Researcher: How does an antibody grip a site that mixes exposed backbone, hydrophobic side chains and acidic groups? The target is a translation initiation factor Sui1 domain protein from Gemella.

Target sequence: MNWFEITLIDGNRGLINLNNIVDIWKGLNDEYATISQVNGEEIEVPASEYDRLKRALDIKGYVLGGF

Starting antibody Fv, numbered sequentially along each chain: VH: EVQLVQSGAEVKKPGDSLKISCKGSGYTITDYRIGWVRQKPGKGLEWMGIIYPYVSFARYSPSSLGQVSISVDKSISTAYLQWSSLKASDTAMYYCARDPGHLIIVTPSVEFDYWGQGTLVTVSS VL: QSVLTQPPSVSAAPGQKVTISCSGSNSNIRRFYVSWYQQLPETAPKLLIYEDSYRSSGIPDRFSGSKSGTSATLGITGLQTGDEADYYCGTFDYSTKAGVFGTGTKVTVL

Modeller: Structures and binding outcomes here are all computed, not measured. Initially, the third heavy-chain loop pairs with the backbone of target I24, the second meets target V22 and D23, and the light chain lies against target W25 and L28.

Researcher: What do heavy-chain D113N and light-chain Y94L do?

Modeller: The design ranks about level with the start, which remains the reference, our best so far. Light-chain leucine covers target W25 as tyrosine does, and neither residue at heavy-chain 113 consistently reaches the target.

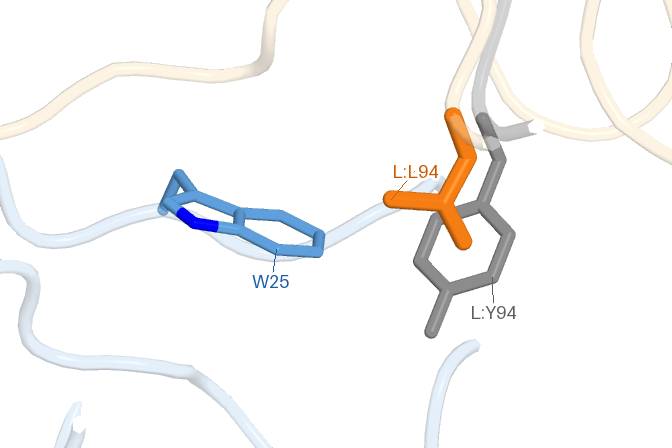
Light-chain Y94L beside target W25, with the old side chain gray, the new one orange and the target blue. The close-ups each come from a single predicted structure, whose polar contacts are dashed; the description keeps to bonds found in a majority of the models.

Researcher: And heavy-chain Y32F with Y52R?

Modeller: Computed binding goes down sharply. In the reference, heavy-chain Y52 rests against target V22 and hydrogen-bonds to target D23, while heavy-chain Y32 has no lasting contact. That makes Y52R the likelier cause, but no reliable pose emerges to check.

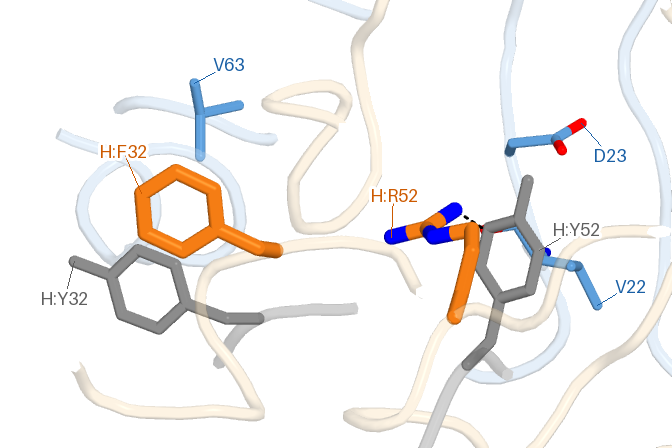
Heavy-chain Y52R and Y32F with target V22, D23 and V63.

Researcher: What about heavy-chain D31H and T107I?

Modeller: This design ranks higher and becomes the reference. The histidine adds contact with target V63. The isoleucine gives up threonine's hydrogen bond to target Y50 but stays against target L28, and heavy-chain Y54 and I104 gain contact with target L64. Added hydrophobic contact may explain the gain, though neither replacement can be credited alone.

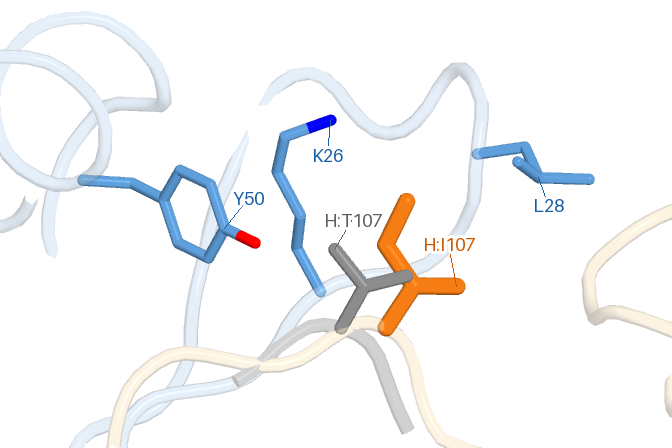
Heavy-chain T107I with target K26, L28 and Y50.

Researcher: How does heavy-chain H102Y fare?

Modeller: Computed binding is essentially unchanged, so histidine stays. A backbone hydrogen bond to target L64 gives way to glancing contacts nearby, suggesting that bond is dispensable.

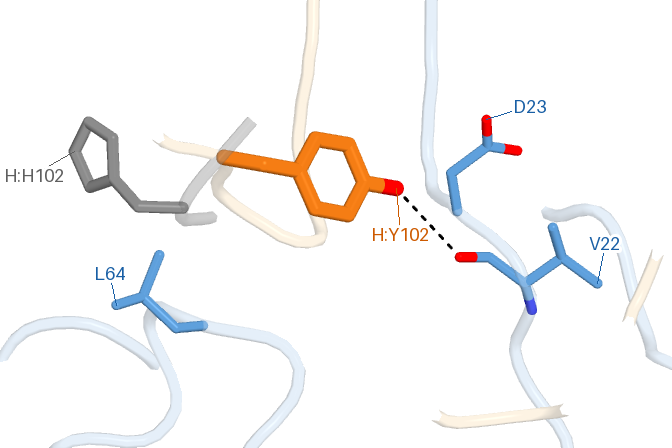
Heavy-chain H102Y with target V22, D23 and L64.

Researcher: And heavy-chain I104D with light-chain K97S?

Modeller: It is expected to be a much weaker binder. The reference isoleucine pairs with the backbone of target I24 and touches target L57 and L64, while the lysine lies on target W25. The new pose is uncertain. Placing a charge among leucines is plausibly costly, but the light-chain replacement may contribute.

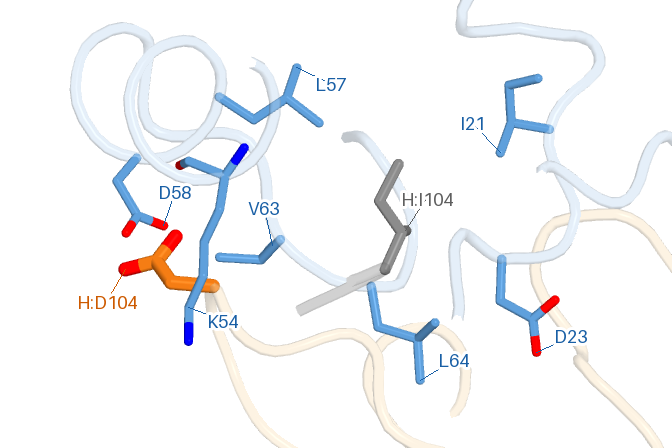
Heavy-chain I104D, overlaid on the earlier pose, with target I21, L57 and L64.

Researcher: What happens with heavy-chain V106G?

Modeller: Computed binding goes up, making this the reference. Glycine keeps the backbone pairing with target I24 but loses hydrogen bonds to target K26 and Y50, while heavy-chain H102 gains one to target D23. Removing the branched side chain may let the loop settle more comfortably along the strand.

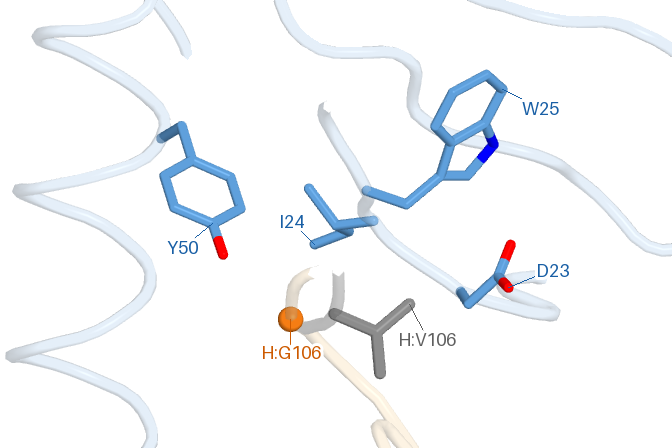
Heavy-chain V106G with target D23, I24, W25 and Y50.

Researcher: And heavy-chain G101R?

Modeller: The ranking holds steady, as does the reference. Glycine's backbone bond to target G65 disappears, and arginine only grazes target L64. Heavy-chain H102 switches from target D23 to the backbone of target L64, perhaps compensating.

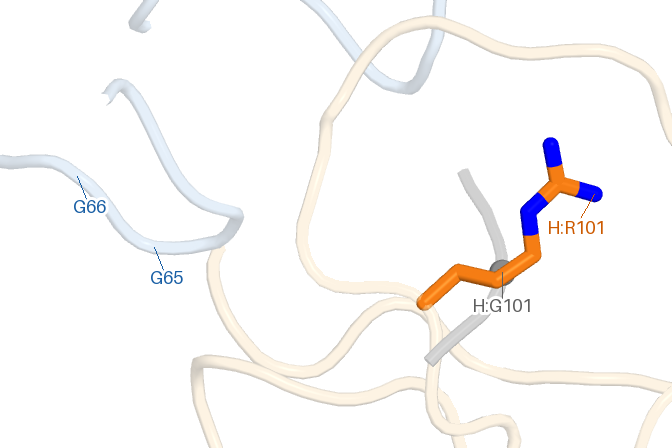
Heavy-chain G101R with target G65 and G66.

Researcher: What does heavy-chain I105D do?

Modeller: The design ranks far lower. Isoleucine nestles among target I24, Y50, L53, K54, L57 and L64, whereas aspartate merely brushes Y50 and K54. Heavy-chain I104 also loses its backbone pairing. A carboxylate probably pays too much to shed water in this largely hydrophobic pocket, despite the nearby lysine.

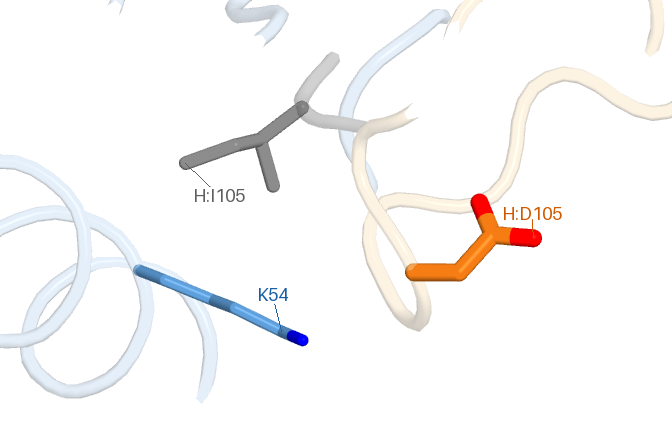
Heavy-chain I105D beside target K54, with the old binder overlaid on the new pose.

Researcher: What about heavy-chain Y54H and G101S?

Modeller: This is expected to be a stronger binder, and it becomes the reference. Histidine keeps tyrosine's hydrogen bond to the backbone of target V22, rests against that residue, and adds a bond to the backbone of target I21. Serine loses glycine's bond to target G65, but heavy-chain Y32 now engages target G65 and G66. Either replacement could be responsible.

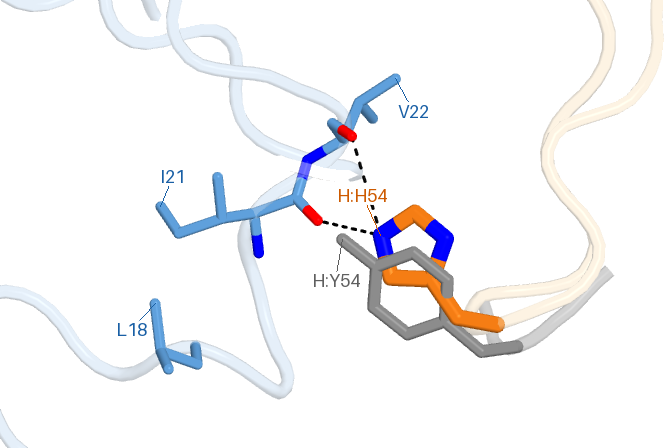
Heavy-chain Y54H with target L18, I21 and V22.

Researcher: And light-chain R31Y with Y33I?

Modeller: Computed binding goes down steeply. Arginine's salt bridge to target D30 and backbone bond to target L28 are traded for simple contact with L28, which light-chain position 33 stops touching. Losing the charge pair may matter, although its effect is not isolated.

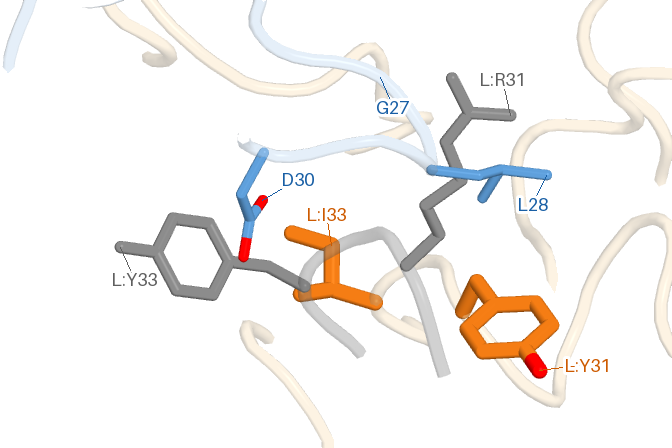
Light-chain R31Y and Y33I with target G27, L28 and D30.

Researcher: How do heavy-chain Y32Q and light-chain Y50I fare?

Modeller: They leave the ranking about the same and are not kept. The heavy-chain position lets go of target G65 and G66, and the light-chain position of target F67, so this tail seems to contribute little.

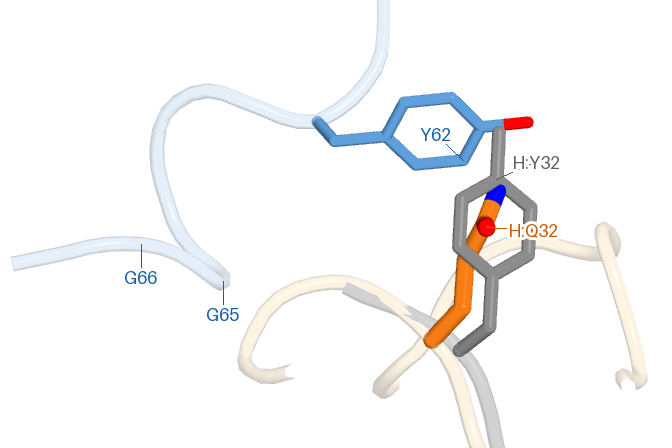
Heavy-chain Y32Q with target Y62, G65 and G66.

Researcher: And heavy-chain Y32S with I107F?

Modeller: That design ranks much lower. Serine loses the tail contacts, and phenylalanine leaves target L28, only skimming target K26 and Y50. Since the previous design tolerates losing those tail contacts, the bulky ring is the likelier cause.

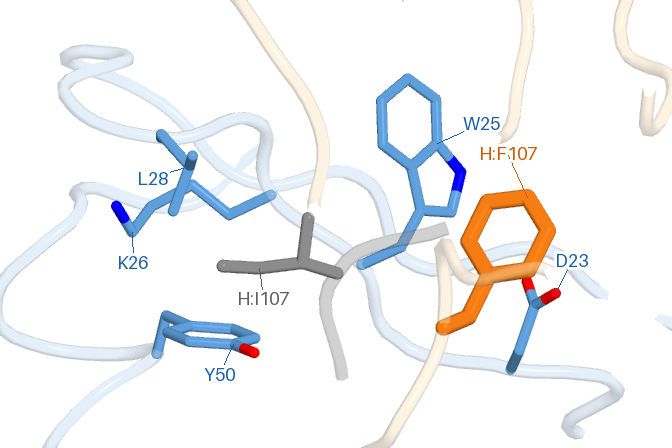
Heavy-chain I107F with target K26, L28 and Y50.

Researcher: What follows from heavy-chain P100L and I105S?

Modeller: A far weaker binder is expected. Leucine still touches target F67 but lacks proline's backbone bond to target G66. Serine retains only target K54 from the pocket, probably being too small and polar to fill it. Both losses may count.

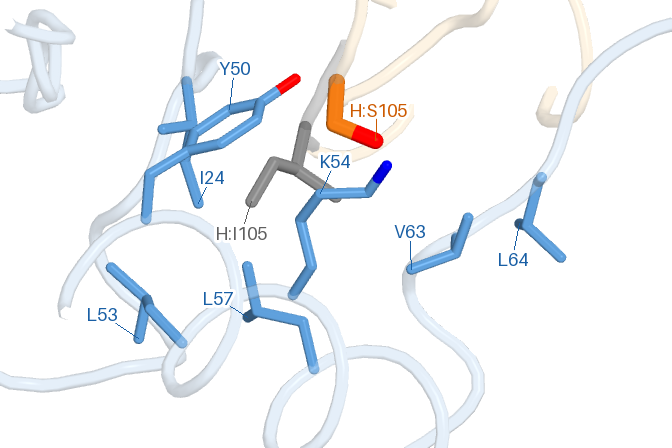
Heavy-chain I105S with target I24, Y50, L53, K54 and L57.

Researcher: What about heavy-chain Y52F and I105R?

Modeller: Computed binding goes far down. Phenylalanine keeps tyrosine's neighbours but cannot hydrogen-bond to target D23. Arginine abandons the pocket for a salt bridge with that aspartate, and the loop's pairing with target I24 shifts register. The new charge pair apparently cannot repay these losses.

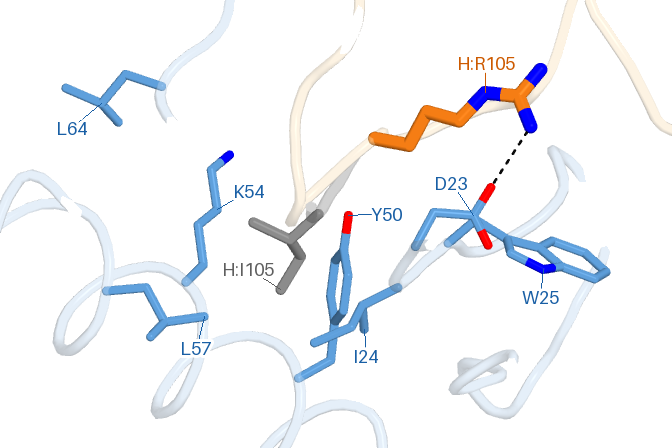
Heavy-chain I105R with target D23, I24, W25 and Y50.

Researcher: And heavy-chain I105P with I107L?

Modeller: It ranks far lower than the reference. Proline keeps target Y50 and K54 but loses target I24, L53 and L57, while leucine holds target L28 and adds G27. The underfilled pocket is the more plausible explanation.

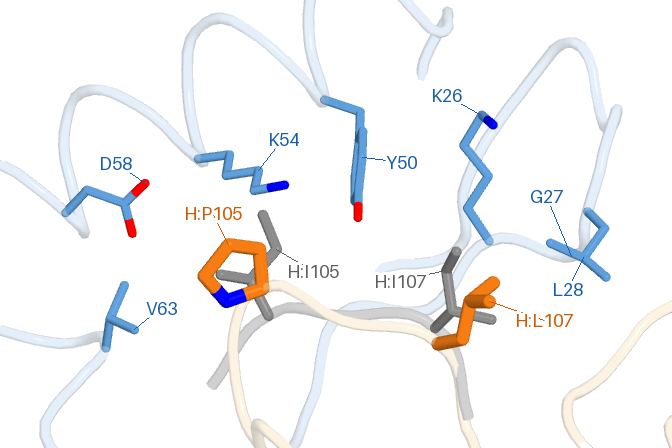
Heavy-chain I105P and I107L with target G27, L28, Y50 and K54.

Researcher: Which design is best overall?

Modeller: The one carrying heavy-chain D31H, Y54H, G101S, V106G and T107I. It ranks far higher than the start, with a confidently predicted interface.

Its sequence: VH: EVQLVQSGAEVKKPGDSLKISCKGSGYTITHYRIGWVRQKPGKGLEWMGIIYPHVSFARYSPSSLGQVSISVDKSISTAYLQWSSLKASDTAMYYCARDPSHLIIGIPSVEFDYWGQGTLVTVSS VL: QSVLTQPPSVSAAPGQKVTISCSGSNSNIRRFYVSWYQQLPETAPKLLIYEDSYRSSGIPDRFSGSKSGTSATLGITGLQTGDEADYYCGTFDYSTKAGVFGTGTKVTVL

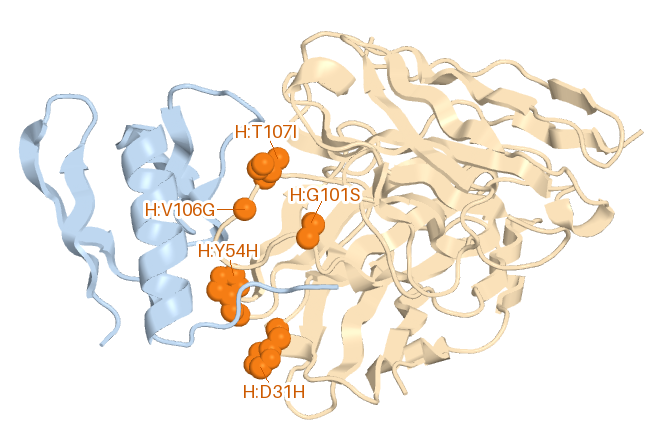
The final complex, with the target pale blue, the binder pale orange and side chains that differ from the start as orange spheres.

Researcher: So what does this target want from a binder?

Modeller: The predictions favor a heavy-chain loop that pairs with target I24 through I104 and a small G106, fills the hydrophobic pocket with I105, and sets I107 against target L28. Around it, they favor heavy-chain Y52 and H54 as hydrogen-bonding rings near target V22 and D23, light-chain R31 as a positive charge facing target D30, and light-chain Y33 over target L28. Only the preferences at heavy-chain 105 and 106 rest on single replacements.

They disfavor charged or polar residues or proline at heavy-chain 105 and, less certainly, an acid at 104, a large ring at 107 or arginine at 52. Contacts with the target's tail appear more negotiable than the pocket and the strand pairing.